The target is a bacterial (2Fe-2S) ferredoxin domain-containing protein. Its site consists mainly of two proline-rich loops and a short helix near the C-terminus, and the binder is an antibody Fv.

Target sequence: MPKPKYHVIVCTTTRPPGNPRGSCGEKGSKELVPAFFAEMEKRELFGQILVTESSCLGPCPIGATVVVYPDGTWYKGVKPADVAEIMEEHISNGRPVKRLAIPEEMWG

Starting binder: VH: QVQLVQSGAEVKKPGSSVKVSCKASGYTSLFYAFHWVRQAPGQGLEWIGVIYPVTDKTAYNQKFKGRATITADKSTSTAYMELSSLRSEDTAVYYCARTDFLYEDGGDYMDVWGQGTLVTVSS VL: QIQLTQSPSSLSASVGDRVTITCSASSSVSNVYWYQQKPGKAPKAWIYKTSNLESGVPSRFSGSGSGTDYTLTISSLQPEDFATYYCQQNYGTPDTFGGGTKVEIK

Co-folded model of the target and the binder:
Amino acid sequence: MPKPKYHVIVCTTTRPPGNPRGSCGEKGSKELVPAFFAEMEKRELFGQILVTESSCLGPCPIGATVVVYPDGTWYKGVKPADVAEIMEEHISNGRPVKRLAIPEEMWG
Amino acid sequence: QVQLVQSGAEVKKPGSSVKVSCKASGYTSLFYAFHWVRQAPGQGLEWIGVIYPVTDKTAYNQKFKGRATITADKSTSTAYMELSSLRSEDTAVYYCARTDFLYEDGGDYMDVWGQGTLVTVSS
Amino acid sequence: QIQLTQSPSSLSASVGDRVTITCSASSSVSNVYWYQQKPGKAPKAWIYKTSNLESGVPSRFSGSGSGTDYTLTISSLQPEDFATYYCQQNYGTPDTFGGGTKVEIK
Repeated sequence: MPKPKYHVIVCTTTRPPGNPRGSCGEKGSKELVPAFFAEMEKRELFGQILVTESSCLGPCPIGATVVVYPDGTWYKGVKPADVAEIMEEHISNGRPVKRLAIPEEMWG
Repeated sequence: QVQLVQSGAEVKKPGSSVKVSCKASGYTSLFYAFHWVRQAPGQGLEWIGVIYPVTDKTAYNQKFKGRATITADKSTSTAYMELSSLRSEDTAVYYCARTDFLYEDGGDYMDVWGQGTLVTVSS
Repeated sequence: QIQLTQSPSSLSASVGDRVTITCSASSSVSNVYWYQQKPGKAPKAWIYKTSNLESGVPSRFSGSGSGTDYTLTISSLQPEDFATYYCQQNYGTPDTFGGGTKVEIK
């Protein structure tokens, strides 16, 4: 099996309802992994990308959080409907989806 | 290194309001929360509430029943806590504290504390 | 809300003694957090996520527990450990603190 070209990390941490920090799981992130797999199958990309569930990546307040390596692009507010665009623009064409990227000013 | 610097001590009359400020220095990220915690003389720690400036989302200890209002100004990295309808039992040291939730599996605790602001409520 | 009961409320011990402080939650939490406070000072983060020592905390400190029962242990008490220790939970809203344990050196 060749080394994956991209590693997609999906935060699936779930916190109790009403927690003011929120959680990526509460924002539906558990549905993102199946959505990525469906796009991988449609585009015949199995063996080229690895999708991993993770614990909290930090930015859960603005989640769901998805990170794509090797680029190190951090996505915010990701919904299942966004996965096709990430797969097409970023994974297939090497262009991170700017509307979903965490703005540089938030990093400081 | 991060510091939280609070506004100075206040002496207030019952029924009035107080607004305490907390300025963070040494970081520019938006991935932090401000907590407010008070400690009456000789007593333990009591959580008042929290704000996440990135979303402006807040939560409050129900004990304060809408008397507490927490706000933040992202451009100055400053949080504010206003407590209205002051009573003598509100006499306490009021601390701000931060949570940095960018690292690791998200900091969930108050890792940096301000120096405290004494609010004295007396007639 | 989730109540945290610390025990004992105060203790006196000799230098070199093993000291154990307990923190019991009224319902299950994911972790507790410990703070050290010296007189006239703000609290300091001491142990996070039940068992992880903050930077600069001496290795004689340890934390353990799960569910409703948590402990902070000092394996060999030193004079600089004189302080009040608070446990905290942030699993439920509001955040709550234990009542504190004042540790005094004989």

Numbering is sequential along each chain and follows no antibody scheme. All structures here are computed, so every effect on binding is a prediction rather than a measurement.

At the start, heavy-chain L30 and F31 lie against the target helix around M106 and W107. Heavy-chain Y52 and F101 span the two target loops, touching R21 in one and P61 in the other, while light-chain Y91 rests on target P16.

## Mutant 1: heavy-chain 29 and 101

After S to D at heavy-chain position 29 and F to W at position 101, predicted affinity is about level with the start. D29 leans more fully on target W107 than serine does. W101 keeps target P59 but gives up R21 and P61, and heavy-chain V54 leaves target I62. Gains and losses may cancel, and neither mutation is kept.

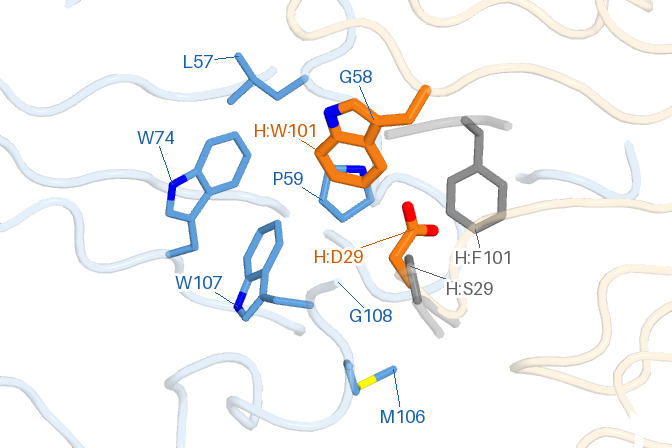
Heavy-chain S to D at 29 and F to W at 101 near target P59 and W107, with old side chains gray, new ones orange and target residues blue. The close-ups each come from a single predicted structure, whose polar contacts are dashed; the description keeps to bonds found in a majority of the models.

## Mutant 2: heavy-chain 102, light-chain 95

With L to I at heavy-chain position 102 and D to Y at light-chain position 95, the binder is expected to bind more tightly. I102 trades contact with target W107 for a backbone hydrogen bond to R21. Y95 covers target P20, where aspartate has no stable partner, and aromatic rings generally pair well with proline. Heavy-chain W47 replaces V50 against that proline, while heavy-chain Y52 and light-chain N90 gain hydrogen bonds to target R21 and N19, respectively. Both mutations carry forward, with their separate effects unknown.

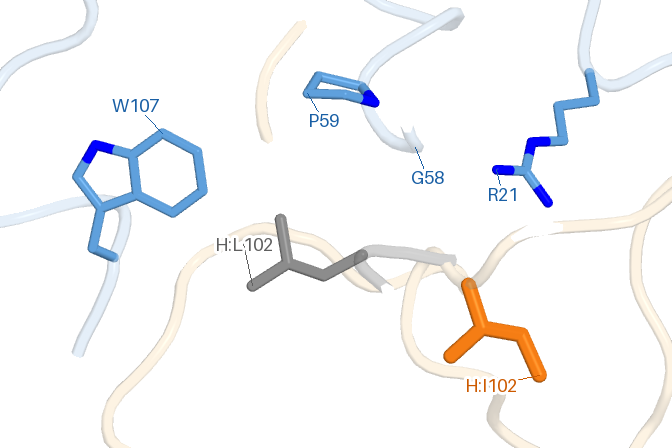
Heavy-chain L to I at 102, with target R21, P59 and W107.

## Mutant 3: heavy-chain 102

With I to F at heavy-chain position 102, the binder's modelled hold on the target tightens. This CDR-H3 residue loses its backbone bond to target R21 but reaches P59, W74 and W107, a hydrophobic patch that plausibly suits a flat ring. Heavy-chain S29 and D108 settle against target W107 and R21, respectively, although some CDR-H1 and CDR-H2 contacts lapse. F102 is kept.

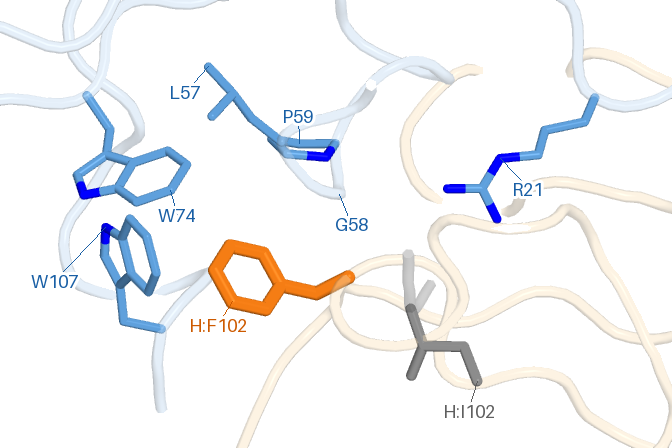
Heavy-chain I to F at 102, with target P59, W74 and W107.

## Mutant 4: heavy-chain 52 and 101

If we introduce Y to E at heavy-chain position 52 and F to Y at position 101, the prediction is far looser binding. The original rings together cover target R21, P59 and P61, but the mutant cannot be placed reliably. Adding a charge or a hydroxyl beside the prolines may be costly, though neither mutation can be blamed alone. Both are dropped.

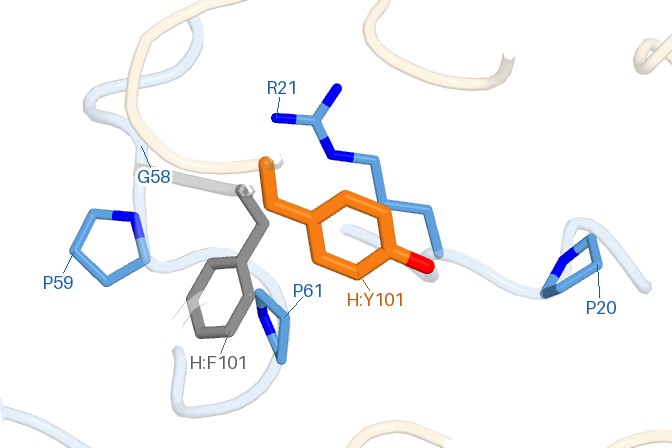
Heavy-chain F to Y at 101, with target R21, P59 and P61.

## Mutant 5: heavy-chain 108

As a variant of the best design so far, D to E at heavy-chain position 108 is predicted to be a weaker binder. Either acid lies against target R21 and forms a salt bridge with it, and heavy-chain Y52 even regains target P20, so the contacts do not explain the loss. The longer, more flexible side chain may be harder to hold in place. D108 stays.

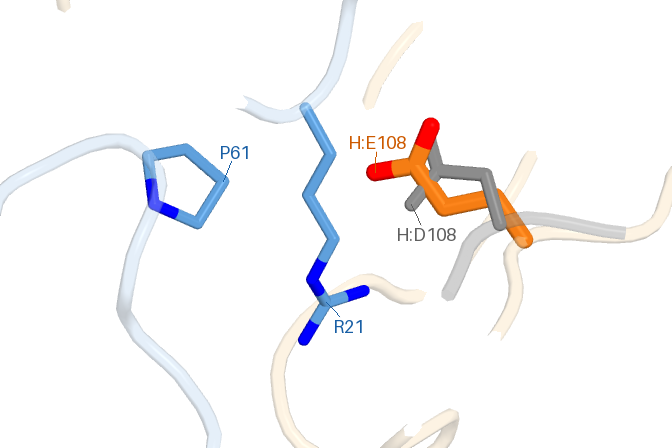
Heavy-chain D to E at 108, with target R21 and P61.

## Mutant 6: heavy-chain 102, light-chain 93

The short version for F to L at heavy-chain position 102 and T to G at light-chain position 93: likely no change in predicted binding. Leucine keeps target P59 and W107 but misses W74. Glycine gives up threonine's hydrogen bond to the backbone of target G18. The mutations could each be neutral or could offset one another, and the pair is not adopted.

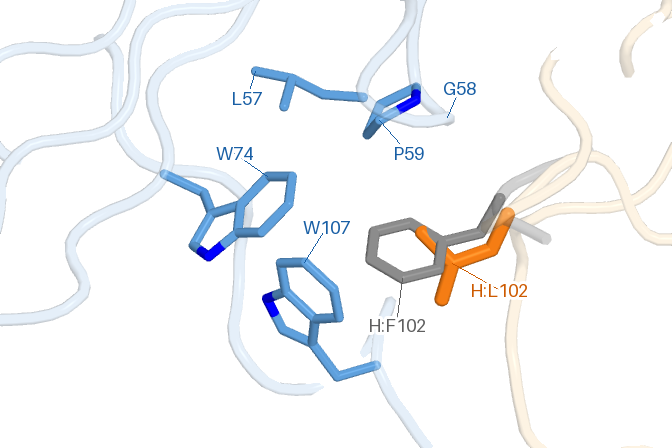
Heavy-chain F to L at 102, with target P59, W74 and W107.

## Mutant 7: heavy-chain 29

After S to V at heavy-chain position 29, the binder shows a large predicted loss in affinity relative to the best design so far. Serine sits against target W107, while the valine mutant has no dependable bound structure. Since aspartate is tolerated in mutant 1, the trouble may be valine's branching or its lack of polarity within CDR-H1. S29 stays.

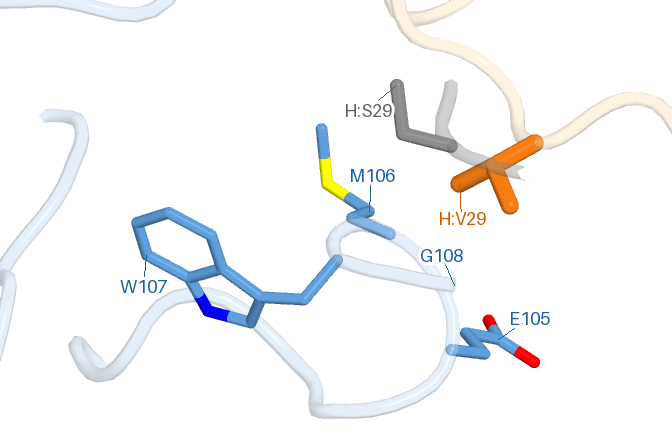
Heavy-chain S to V at 29, overlaid on the earlier design's pose, with target M106 and W107.

## Mutant 8: heavy-chain 104, light-chain 95

With E to D at heavy-chain position 104 and Y to N at light-chain position 95, the binder is expected to bind less tightly. D104 preserves the backbone hydrogen bond to target R21, whereas N95 loses tyrosine's contact with target P20. The missing ring is the likelier cause, though the pairing leaves that unproven. Neither mutation is kept.

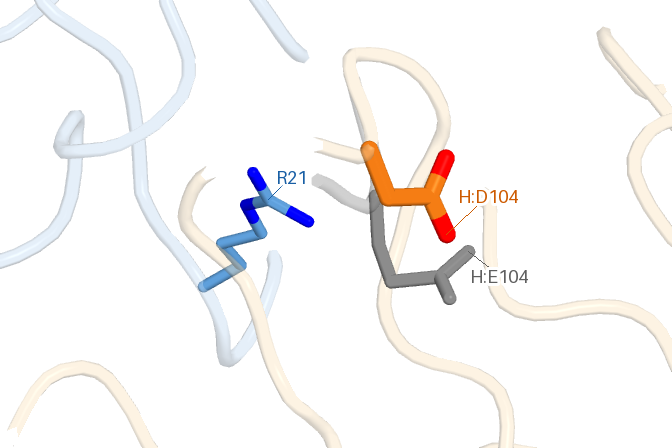
Heavy-chain E to D at 104, with target R21.

## Mutant 9: heavy-chain 30

With L to M at heavy-chain position 30, the computed hold on the target is essentially unchanged. Both residues rest on target M106 and share a backbone-to-backbone hydrogen bond with it. That bond needs no particular side chain, which may explain the tolerance. The best design so far stands.

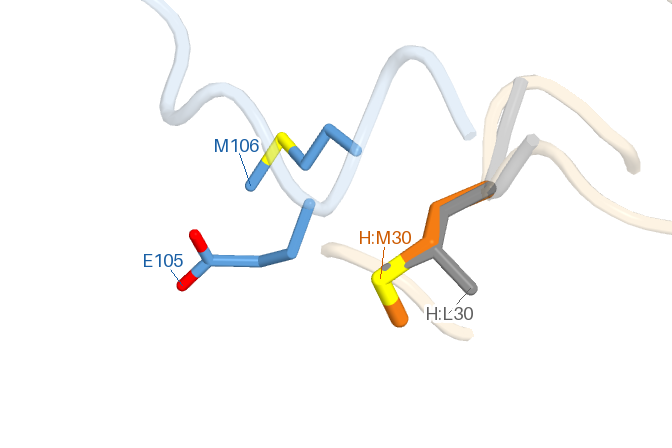
Heavy-chain L to M at 30, with target E105 and M106.

## Mutant 10: heavy-chain 108

If we introduce D to W at heavy-chain position 108, we expect much looser binding. Aspartate pairs with the positive charge of target R21, and the tryptophan mutant yields no trustworthy placement. A bulky neutral ring cannot make that salt bridge and may also crowd CDR-H3. Taken with the glutamate result, this suggests that both charge and size matter, and D108 remains.

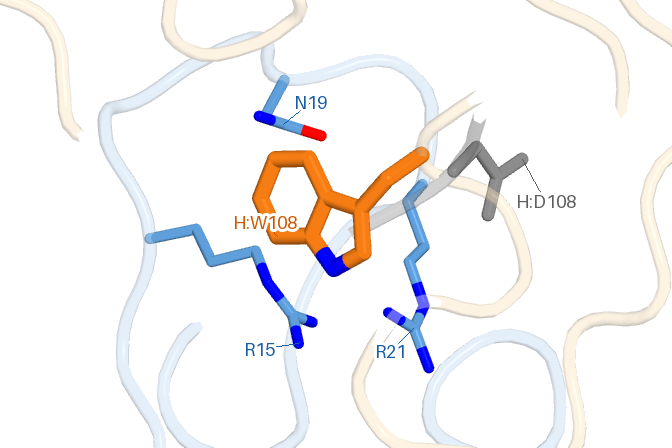
Heavy-chain D to W at 108, with target R15, N19 and R21.

## Mutant 11: light-chain 93

As a variant of the best design so far, T to G at light-chain position 93 is predicted to be a stronger binder. Threonine's hydrogen bond to the target G18 backbone disappears, and glycine only grazes G18, N19 and P20, so contacts do not account for the gain. Glycine may let CDR-L3 bend more easily. It carries forward, and its benefit suggests that leucine at heavy-chain 102 is a cost in mutant 6.

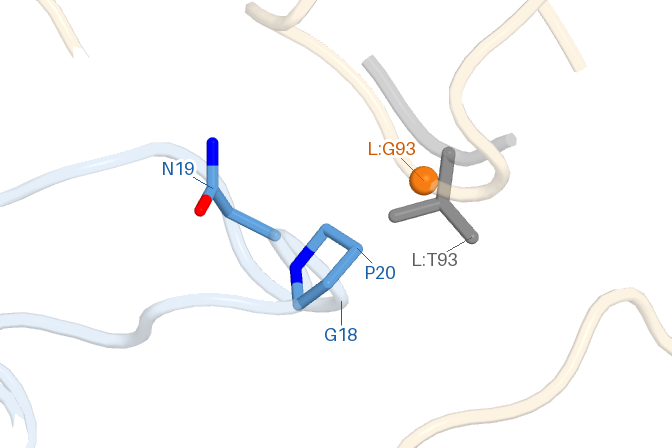
Light-chain T to G at 93, with target G18, N19 and P20.

## Mutant 12: heavy-chain 102

The short version for F to W at heavy-chain position 102: likely worse binding, as modelled. Tryptophan retains target P59, W74 and W107 and adds G58, while heavy-chain G106 gains a backbone hydrogen bond to target R15. These extra contacts leave the loss unexplained, though the larger ring may fit only with strain. F102 stays.

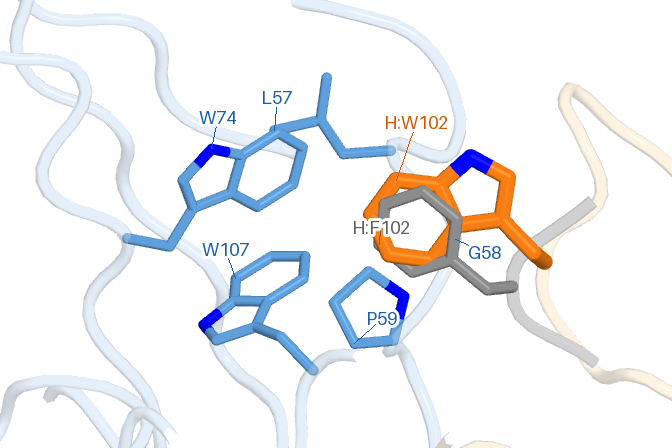
Heavy-chain F to W at 102, with target G58, P59, W74 and W107.

## Mutant 13: heavy-chain 30, light-chain 92

After L to E at heavy-chain position 30 and G to Y at light-chain position 92, the binder shows a predicted gain in affinity over the best design so far. E30 meets target M106 just as leucine does. Y92 lays a ring against target P16, whereas glycine merely brushes P20. The new proline contact is the more plausible source of the gain, but it is not tested alone. Both mutations are kept.

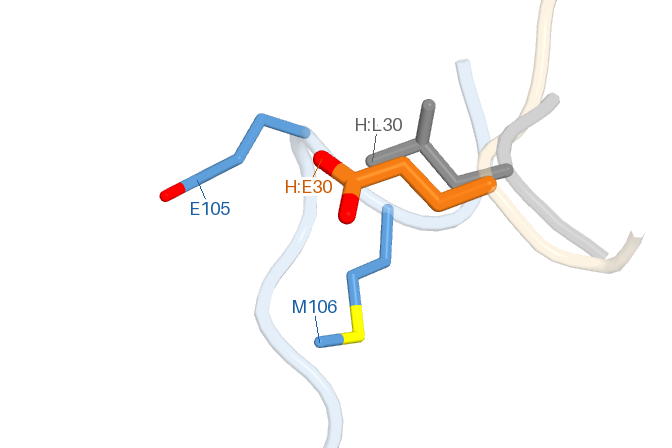
Heavy-chain L to E at 30, with target E105 and M106.

## Mutant 14: light-chain 92

With Y to E at light-chain position 92, the binder is expected to bind less tightly. Tyrosine's packing against target P16 gives way to glancing contact with P16, N19 and P20. A carboxylate is probably a poor partner for these nonpolar proline rings, which supports a role for the aromatic side chain. Y92 stays.

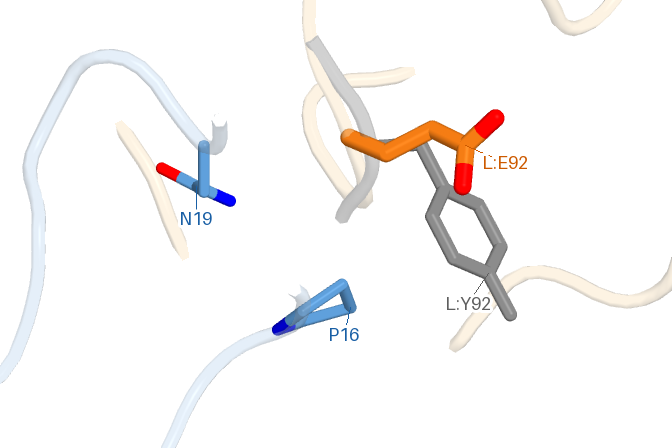
Light-chain Y to E at 92, with target P16 and N19.

## Mutant 15: heavy-chain 52

With Y to N at heavy-chain position 52, the modelled hold on the target loosens. Tyrosine reaches from CDR-H2 to target R21 and P61, while the shorter asparagine only skims P61 and I62. Heavy-chain V54 and F101 also lose target I62 and P59, respectively, although new contacts form elsewhere. The ring may help seat its neighbours, and Y52 is retained.

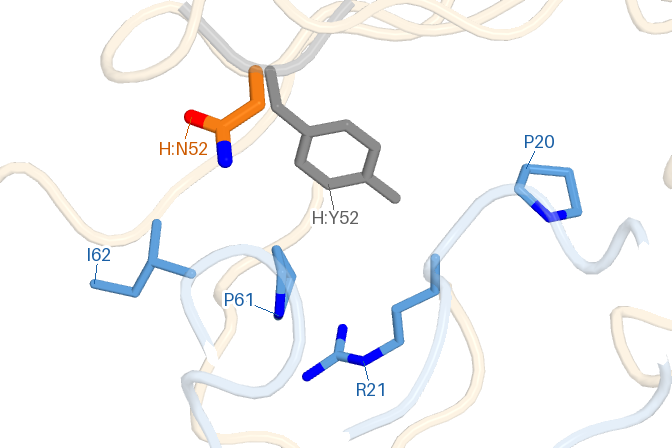
Heavy-chain Y to N at 52, with target R21, P61 and I62.

## Mutant 16: light-chain 90 and 95

If we introduce N to P at light-chain position 90 and Y to D at position 95, the forecast is far looser binding. Beforehand, the N90 backbone bonds to target N19 and Y95 covers target P20. Afterwards, no reliable complex emerges. Proline may distort CDR-L3 and aspartate removes the ring, but their effects cannot be separated. Both are dropped.

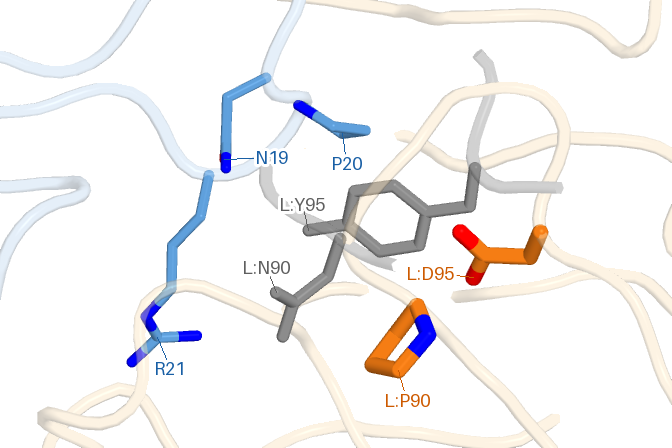
Light-chain N to P at 90 and Y to D at 95, with target N19, P20 and R21.

## What this target favors

The best design overall is mutant 13, which carries heavy-chain E30 and F102 and light-chain Y92, G93 and Y95. It is predicted to bind far better than the start, and confidence in its modelled interface is moderate.

Final binder: VH: QVQLVQSGAEVKKPGSSVKVSCKASGYTSEFYAFHWVRQAPGQGLEWIGVIYPVTDKTAYNQKFKGRATITADKSTSTAYMELSSLRSEDTAVYYCARTDFFYEDGGDYMDVWGQGTLVTVSS VL: QIQLTQSPSSLSASVGDRVTITCSASSSVSNVYWYQQKPGKAPKAWIYKTSNLESGVPSRFSGSGSGTDYTLTISSLQPEDFATYYCQQNYYGPYTFGGGTKVEIK

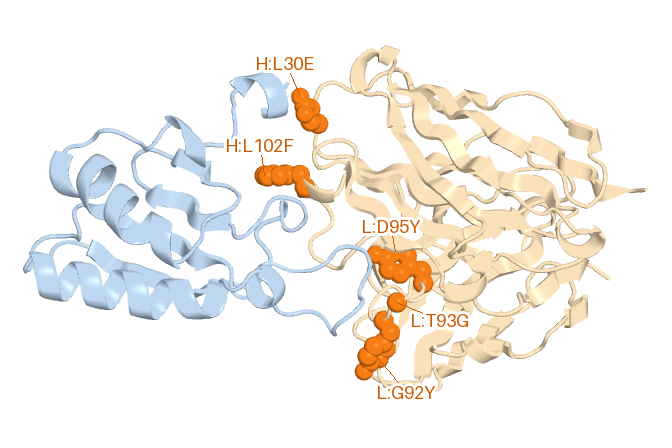
The whole final complex, with the target pale blue, the binder pale orange and side chains that differ from the start as orange spheres.

The predictions favor aromatic rings against the target's prolines: light-chain Y91 and Y92 on P16, light-chain Y95 and heavy-chain W47 on P20, and heavy-chain Y52 and F101 around P59 and P61. At heavy-chain 102, phenylalanine suits the target's P59, W74 and W107 patch better than isoleucine or tryptophan, and probably better than leucine. Target R21 is best served by a short acid at heavy-chain 108, alongside backbone hydrogen bonds from CDR-H3.

Glycine is favored over threonine at light-chain 93. Along the target helix, heavy-chain F31 supplies hydrophobic contact, and heavy-chain 30 appears tolerant of different side chains. The models argue against valine at heavy-chain 29, a longer or bulkier residue at heavy-chain 108, and acids or amides in place of the tyrosines that face prolines.